Q: What surface does this antibody Fv cover on its target, the PTS sugar transporter subunit IIB from Bacillota?

The target sequence: MKIVLICYAGMSTSLLVNKMKKVAEERNLVLDIDAYAASEIHDVLDSVDVVLLGPQARYALNEVKKITDPKGIPAAVIDSVVYGLMNAKAVLDMALELIQNK

The starting Fv: VH: QVQLVQSGAEVKKPGASVKVSCKASGYTFPIDAIHWVRQAPGQGLEWMGRILPVIDSTKYAPRLQDRVTMTRDTSTSTVYMELSSLRSEDTAVYYCARKELKTGTFYWGQGTTVTVSS VL: DVVMTQSPLSLPVTLGQPASISCKSSQSVRYSDTVSYLHWFQQRPGQSPRRLIYQASNRDSGVPDRFSGSGSGTDFTLKISRVEAEDVGVYYCMQTRHDPYTFGQGTRLEIK

A model of the two together, with the target as the first chain:
Amino acid sequence: MKIVLICYAGMSTSLLVNKMKKVAEERNLVLDIDAYAASEIHDVLDSVDVVLLGPQARYALNEVKKITDPKGIPAAVIDSVVYGLMNAKAVLDMALELIQNK
Amino acid sequence: QVQLVQSGAEVKKPGASVKVSCKASGYTFPIDAIHWVRQAPGQGLEWMGRILPVIDSTKYAPRLQDRVTMTRDTSTSTVYMELSSLRSEDTAVYYCARKELKTGTFYWGQGTTVTVSS
Amino acid sequence: DVVMTQSPLSLPVTLGQPASISCKSSQSVRYSDTVSYLHWFQQRPGQSPRRLIYQASNRDSGVPDRFSGSGSGTDFTLKISRVEAEDVGVYYCMQTRHDPYTFGQGTRLEIK
């Protein structure tokens, strides 16, 4: 299962990704979690199960959906409070919910 | 191989509640959703709802949402479906089923017969 | 709700002859360009459902190659090339693309 985070212009999403990987390990989940800039979306969305956008990358949601909707890939924006607190558990739960409910 | 083993048959009176268990073995609980589907005698299949055990998230069929509750116990790799205010039309075989993420389809438990009669 | 309509609902077949079951959805169950979340299950008398075909056309492990599935979007077909006595039962299509998940009414296959 592959989760992609889209961030604004190389913001510090790597810390959130690392925290998400730790939560996945604690849950005994084998997950592929990576972050990319919004400018990279055309190169990275070929084999993805869910796309989450940081709140600063909300402007890119429509362009991401132009790629993801035809492929049946869910895409959504992370809540700004959750993102600002680096709440990796909540972000991972959001991803797992989107995959199951779509 | 993942297996789902359900609790045994139940006989209930109208107005009572029933709680059916579904124990997962052979895989790490809890990333796949567990769904509940029932089948009244001589009838087709009806989806009741699902639980995503990893985050304790539930969705229920609108027809049943006032009476159905799904819960989990991660320590025993078990999910539960409880149906309250039972009626005779709730007489059915109740199945739990694992939704396989990569295919979107189901592997089924053996079923639990619930009979509601006075 | 997505309505799944199977036809026929009763299918008497002579042994060794082909059988064909149609399933139509009230809206598209397409997940991607090549994948539809339409699945076929066989329920033998007194048993739980068994997966036959997933994602319209993929045969499950241990399912005989006389079973095949086809279709996309809204129109789907299950075929049995040569019906055997063990094929008696009820066949259901199910969509898992939209909430709530829904089943066809079932097609009872019997040997005449």

A: It covers the C-terminal helix and tail, from D93 to K102, with nearby surface around L29 and G72. Numbering is sequential along each chain; binder residues carry VH or VL, and the rest belong to the target. Every structure and binding effect here is computed, not measured.

Q: With the starting Fv as the reference, what do VH I31F and VL Y31W do?

A: This mutant is predicted to bind more weakly. In the reference, VH I31 rests against target L29 and L96 and hydrogen-bonds through its backbone to Q100, while VL Y31 lies on G72. The larger rings may not fit, but the mutant cannot be placed reliably enough to tell. Neither replacement is kept.

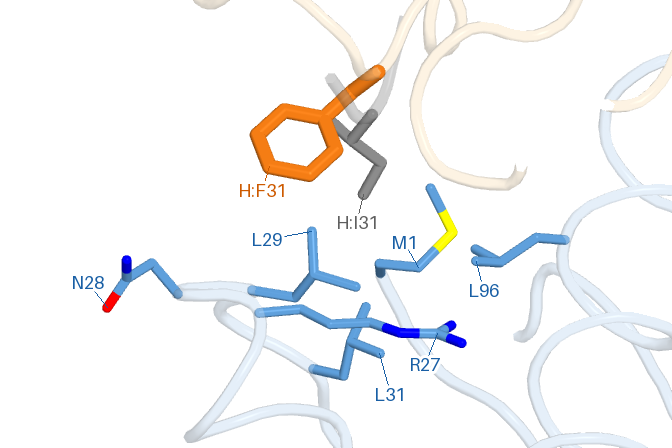
VH I31F near target L29 and L96, with the old side chain gray, the new one orange and target residues blue. Dashes in these pictures mark polar contacts in a single prediction; the discussion ignores those that don't recur across predictions.

Q: What about VH K59Y?

A: Predicted affinity falls sharply, so the reference stands. The lysine only grazes target N101, and the tyrosine mutant has no dependable pose, leaving the size of the loss unexplained.

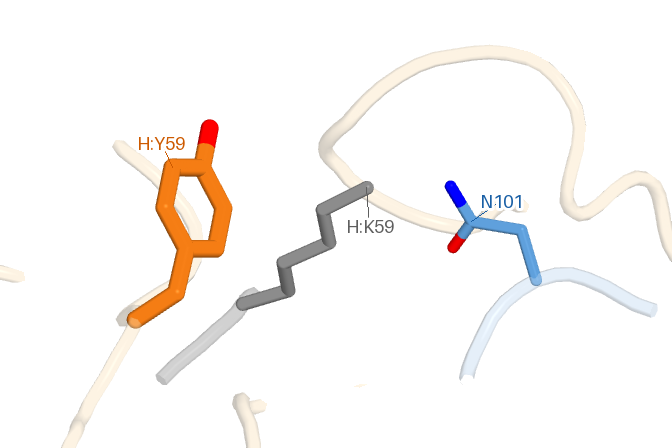
VH K59Y beside target N101.

Q: And VH L101Y, in CDR-H3?

A: The modelled interface improves, and this becomes the reference. Leucine contacts only target I99. Tyrosine keeps that contact, reaches M1 and D49, and hydrogen-bonds to the M1 backbone. A long ring with a polar tip seems to suit this partly greasy, partly polar patch. Elsewhere, VH K99 gains a hydrogen bond to the Q100 backbone, while VH I31 leaves L96.

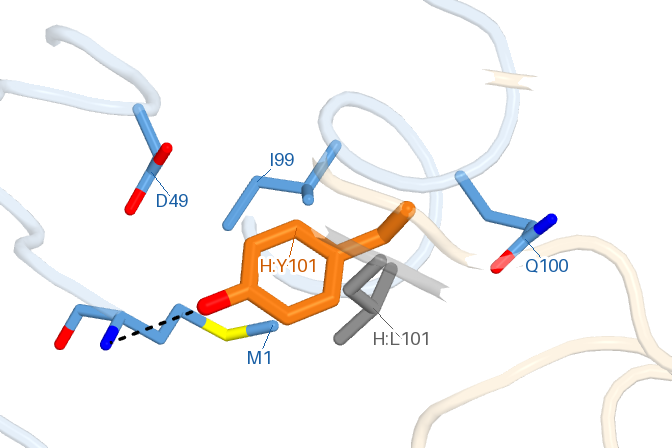
VH L101Y among target M1, D49, I99 and Q100.

Q: How does VH I55F fare with VL Y31L?

A: The pair is predicted to be strongly deleterious and is dropped. VH I55 lies along target D93 and E97, whereas phenylalanine meets D93 and L96. Leucine at VL 31 loses the tyrosine's faint contact with P74. Either change could be responsible, and a new hydrogen bond from VL Y101 to target N101 does not compensate.

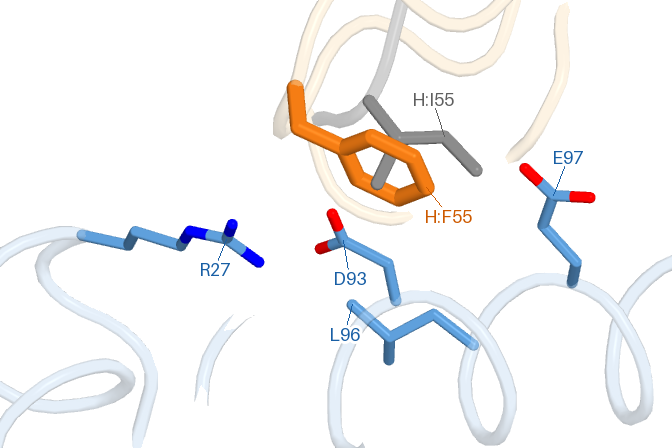
VH I55F with target R27, D93, L96 and E97.

Q: What happens with VH L52Y and VH S57D, both in CDR-H2?

A: Predicted affinity falls, and the reference is unchanged. VH L52 contacts target L96, E97 and Q100; tyrosine gives up E97 but hydrogen-bonds to the L96 backbone. VH S57 hydrogen-bonds to E97, whereas aspartate sets one negative charge beside another. Repulsion is a plausible cause, though the two replacements are not separated.

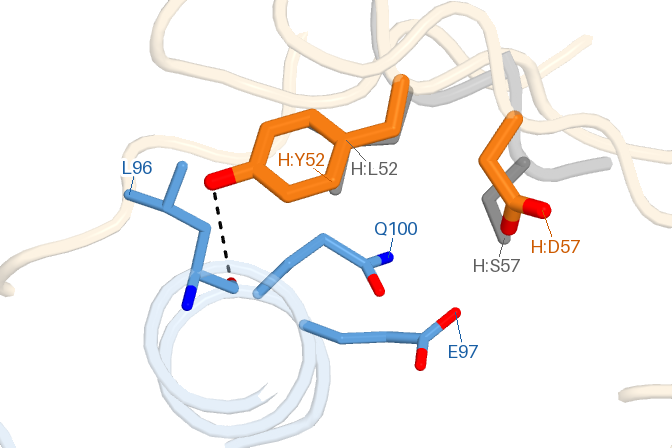
VH L52Y and VH S57D against target L96, E97 and Q100.

Q: And VH S57T with VH Y101L?

A: Together they are predicted to impair binding, so neither stays. Threonine preserves the serine's hydrogen bond to target E97. Leucine holds I99 but loses M1 and D49, including the bond to the M1 backbone, which makes it the likelier cause.

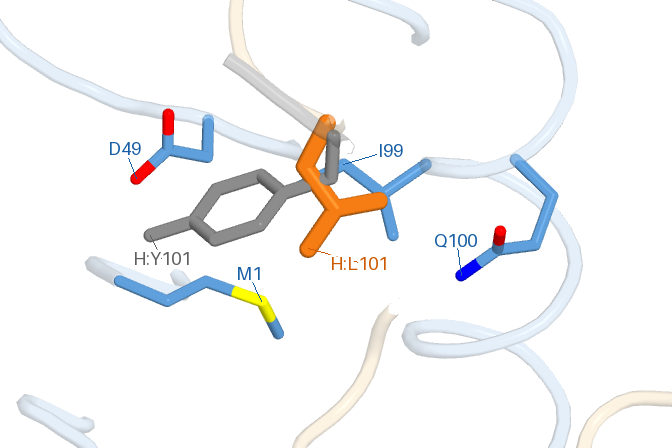
VH Y101L beside target M1, D49, I99 and Q100.

Q: What do VL D33M and VL V35I do in CDR-L1?

A: The mutant is predicted to bind more tightly and becomes the reference. VL 33 makes no lasting contact as either residue, but isoleucine at VL 35 brushes target D69 through G72, which valine did not. VL S32 gains a hydrogen bond to the D69 backbone and VL Y37 meets target K102, although VH K99 loses its bond to Q100. The whole loop may sit better, through either replacement or both.

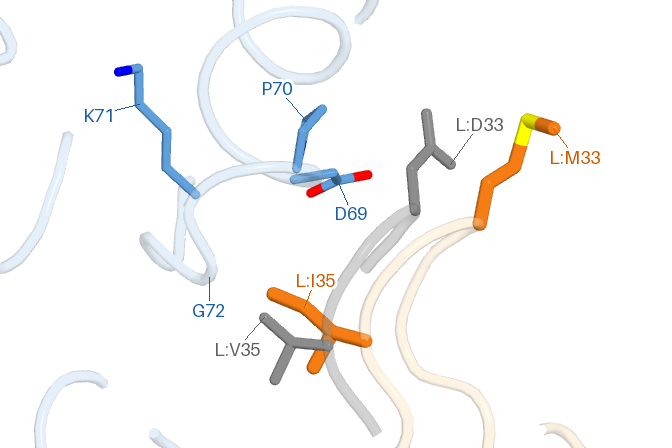
VL V35I and VL D33M near target D69, P70, K71 and G72, with the old binder superimposed on the new pose.

Q: How about VH A33S plus VH Y101M?

A: The modelled interface deteriorates, and both are discarded. Serine still hydrogen-bonds to target Q100 but lacks the alanine's close packing there. Methionine touches M1, D49 and I99 as tyrosine does, yet makes no hydrogen bond to the M1 backbone. That suggests the hydroxyl matters, though the serine may share the blame.

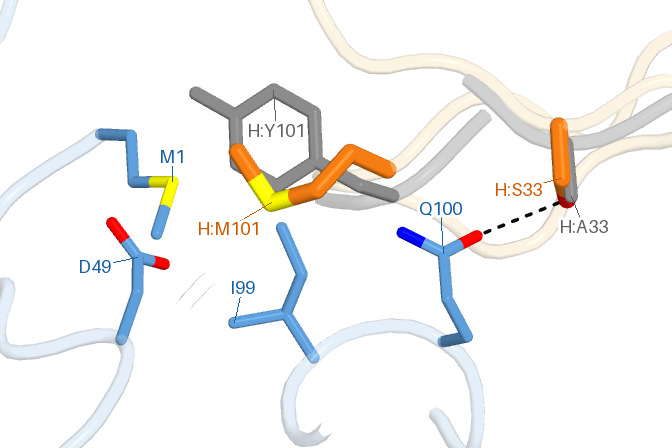
VH Y101M and VH A33S with target M1, D49, I99 and Q100.

Q: What if VH I31V accompanies VH Y101L?

A: Predicted affinity falls steeply, so the reference holds. Valine keeps the backbone hydrogen bond to target Q100 but trades M1 and L29 for L96. Leucine loses D49 and the bond to M1, and a salt bridge from VH K102 to D49 disappears. Shrinking two side chains around M1 probably leaves that patch poorly filled.

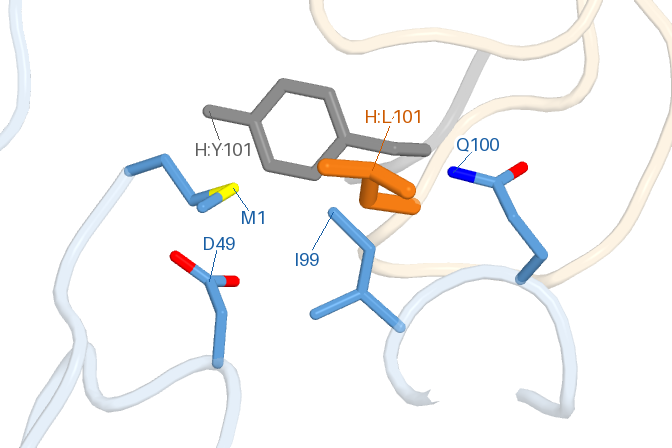
VH Y101L facing target M1, D49, I99 and Q100.

Q: And VH A33V with VL I35V?

A: This mutant is predicted to bind much more weakly and is set aside. Valine at VH 33 makes the same contacts with target Q100 as alanine. Valine at VL 35 skims only D69, and VL Y31 loses its own D69 contact. These modest shifts do not fully explain so large a loss.

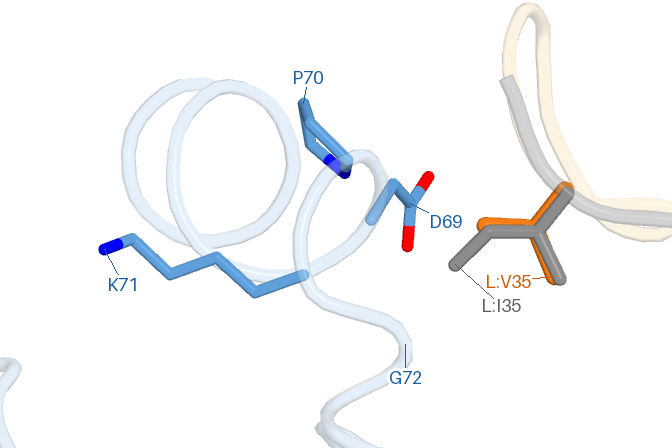
VL I35V near target D69, P70, K71 and G72.

Q: What comes of VH P30N with VL Y101I?

A: The pair is predicted to be beneficial and is carried forward as the reference. Asparagine, like proline, only grazes target L29, while isoleucine in CDR-L3 drops a faint contact with Q100. The benefit looks indirect: VH I31 gains L96 and I99, and VL I35 settles against K71, though VH A33 loses packing with Q100 and VH V54 with L96. Removing proline might let CDR-H1 adjust, but neither replacement can be credited alone.

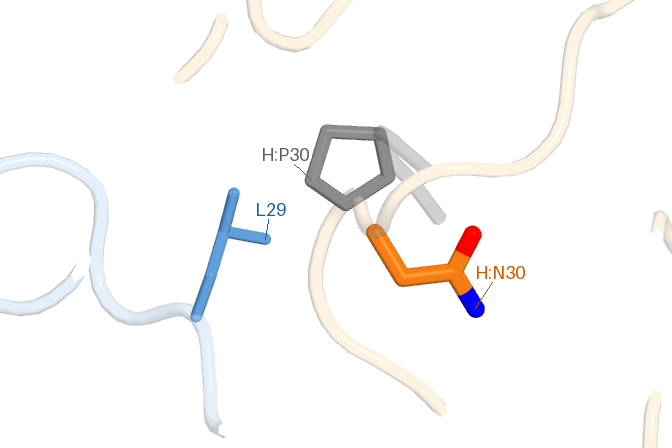
VH P30N beside target L29.

Q: What does VH D32T do alone?

A: The modelled interface deteriorates badly, so aspartate stays. Both residues have only marginal contact with target Q100. However, VH I31 loses I99, VL Y31 loses D69 and VL I35 loses K71. The aspartate may support a loop shape that seats the whole Fv.

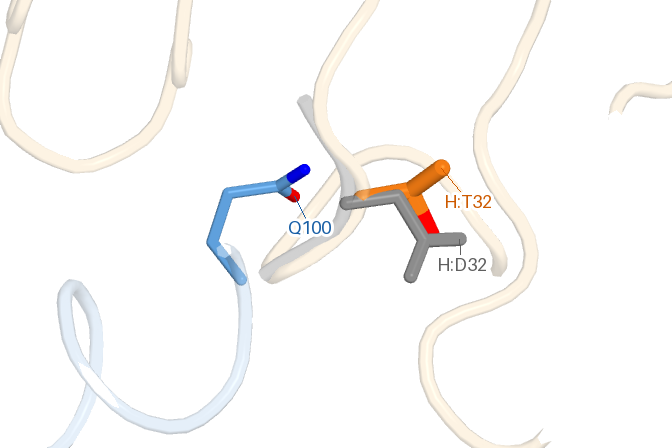
VH D32T beside target Q100.

Q: And VH Y101L by itself?

A: It is predicted to impair binding, and tyrosine is retained. Leucine keeps only target I99, giving up M1 and D49. The VH K102 salt bridge to D49, the VH A33 hydrogen bond to Q100 and the VH I31 contact with I99 also go. Tyrosine thus appears to steady its neighbours as well as making its own contacts.

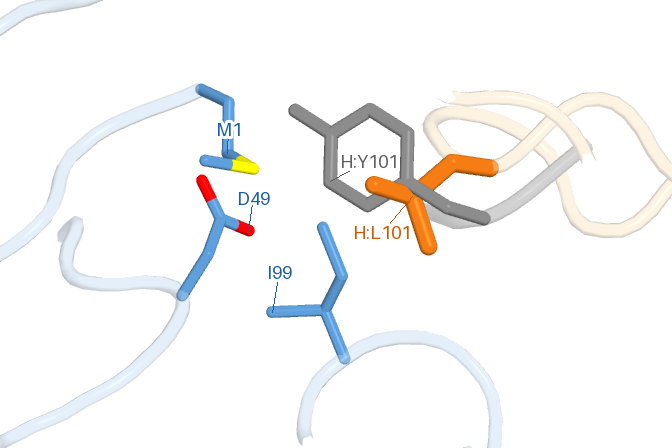
VH Y101L with target M1, D49 and I99.

Q: How does VH A33L turn out?

A: Predicted affinity falls a long way, and the reference remains. Leucine presses against target Q100, but the backbone hydrogen bond that alanine makes to it is lost, as is the VH K102 salt bridge to D49. Since the serine and valine mutants also fare worse, albeit with other replacements, there may be little room beyond a methyl group.

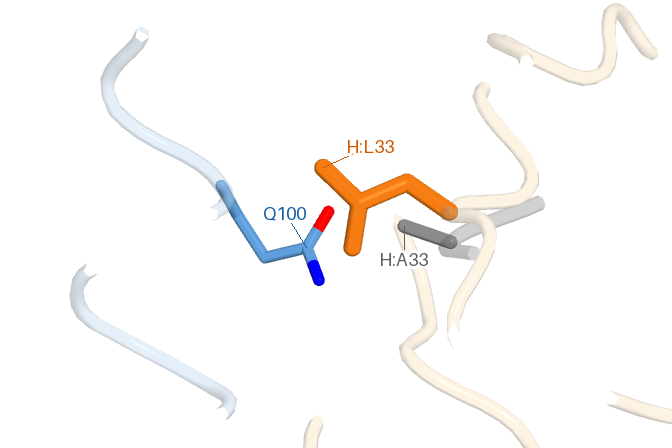
VH A33L next to target Q100.

Q: What about VL I35D?

A: This replacement is predicted to be deleterious and is not kept. Isoleucine leans on target K71, whereas aspartate finds no stable partner despite the opposite charge. Neighbouring VL residues gain contacts with P70, K71 and G72, but VL Y31 loses D69 and VH I31 loses I99. Nonpolar bulk seems more useful here than charge.

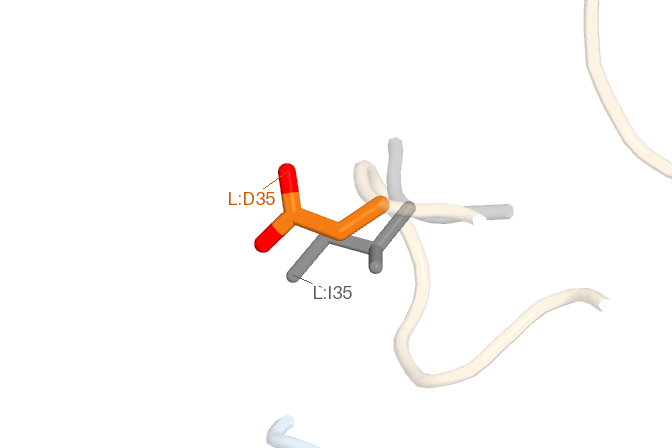
VL I35D, with the old binder superimposed on the new pose and no target residue near enough to draw.

Q: And VH Y101L combined with VL I35T?

A: The mutant is predicted to bind far more weakly, leaving the reference in place. Leucine touches target M1 and I99 but loses D49 and the M1 hydrogen bond, while threonine lets go of K71. The VH K102 salt bridge breaks again. The loss exceeds that of VH Y101L alone, suggesting that the smaller, polar threonine adds its own cost.

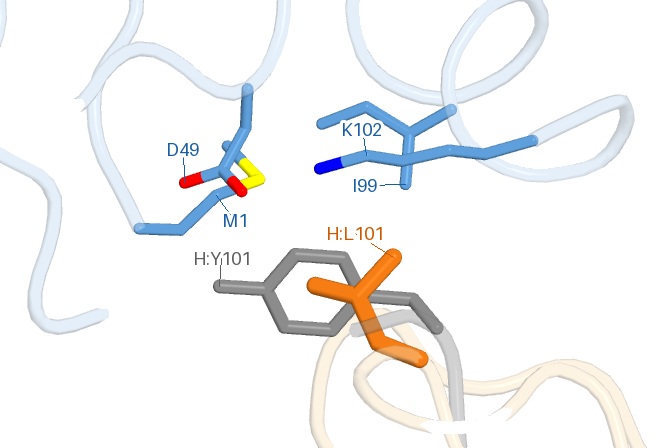
VH Y101L among target M1, D49, I99 and K102.

Q: What do VH N30L and VL Y31H do?

A: The modelled interface deteriorates markedly, and neither is adopted. Leucine makes firmer contact with target L29 than asparagine does. VL Y31 lies against D69 and G72 and hydrogen-bonds to the I73 backbone; histidine instead bonds to the G72 backbone and contacts G72 and K102. Meanwhile VH I31 loses L96 and I99, and VH Y101 loses D49, so the new contacts may come at the expense of central ones.

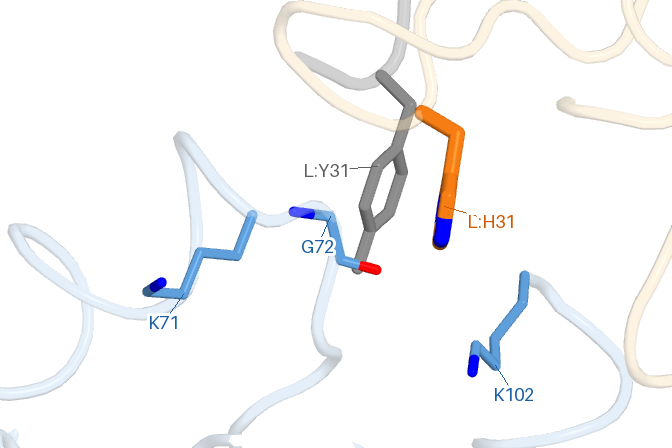
VL Y31H near target K71, G72 and K102, with the old binder superimposed on the new pose.

Q: Which design is best overall?

A: The one carrying VH P30N, VH L101Y, VL D33M, VL V35I and VL Y101I. It is predicted to bind much more tightly than the starting Fv, and its interface is modelled with confidence.

Its sequence: VH: QVQLVQSGAEVKKPGASVKVSCKASGYTFNIDAIHWVRQAPGQGLEWMGRILPVIDSTKYAPRLQDRVTMTRDTSTSTVYMELSSLRSEDTAVYYCARKEYKTGTFYWGQGTTVTVSS VL: DVVMTQSPLSLPVTLGQPASISCKSSQSVRYSMTISYLHWFQQRPGQSPRRLIYQASNRDSGVPDRFSGSGSGTDFTLKISRVEAEDVGVYYCMQTRHDPITFGQGTRLEIK

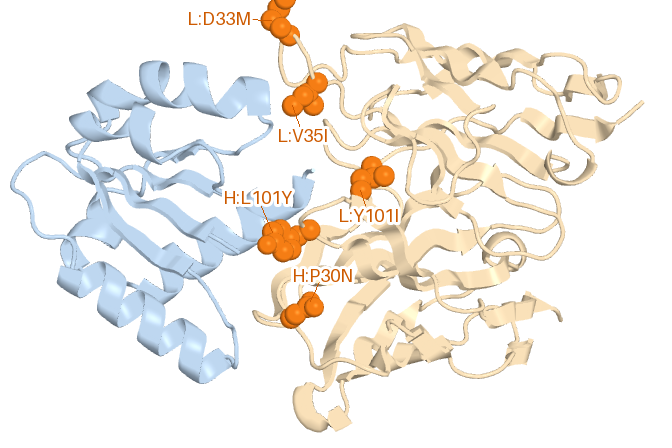
The whole final complex, with the target pale blue, the binder pale orange and side chains that differ from the start as orange spheres.

Q: What does this target want from a binder?

A: The predictions favor nonpolar packing around the C-terminal helix, edged with polar contacts. Isoleucine at VH 31 spans target M1, L29, L96 and I99. Tyrosine at VH 101 covers M1, D49 and I99 and bonds to the M1 backbone, while VH K102 pairs with D49. Target Q100 is best met by a small alanine at VH 33, with VH D32 preserved beside it. In CDR-H2, aliphatic VH L52 and VH I55 lie along the helix, and target E97 takes a salt bridge from VH R50 and a hydrogen bond from VH S57. On the stretch from D69 to I73, the models prefer tyrosine at VL 31 and isoleucine at VL 35.

They disfavor leucine at VH 101, bulk at VH 33, threonine at VH 32, tyrosine at VH 59, and smaller or charged residues at VL 35. An acid facing E97 and other side chains at VH 31 or VL 31 also look unfavorable, although that evidence comes only from paired replacements.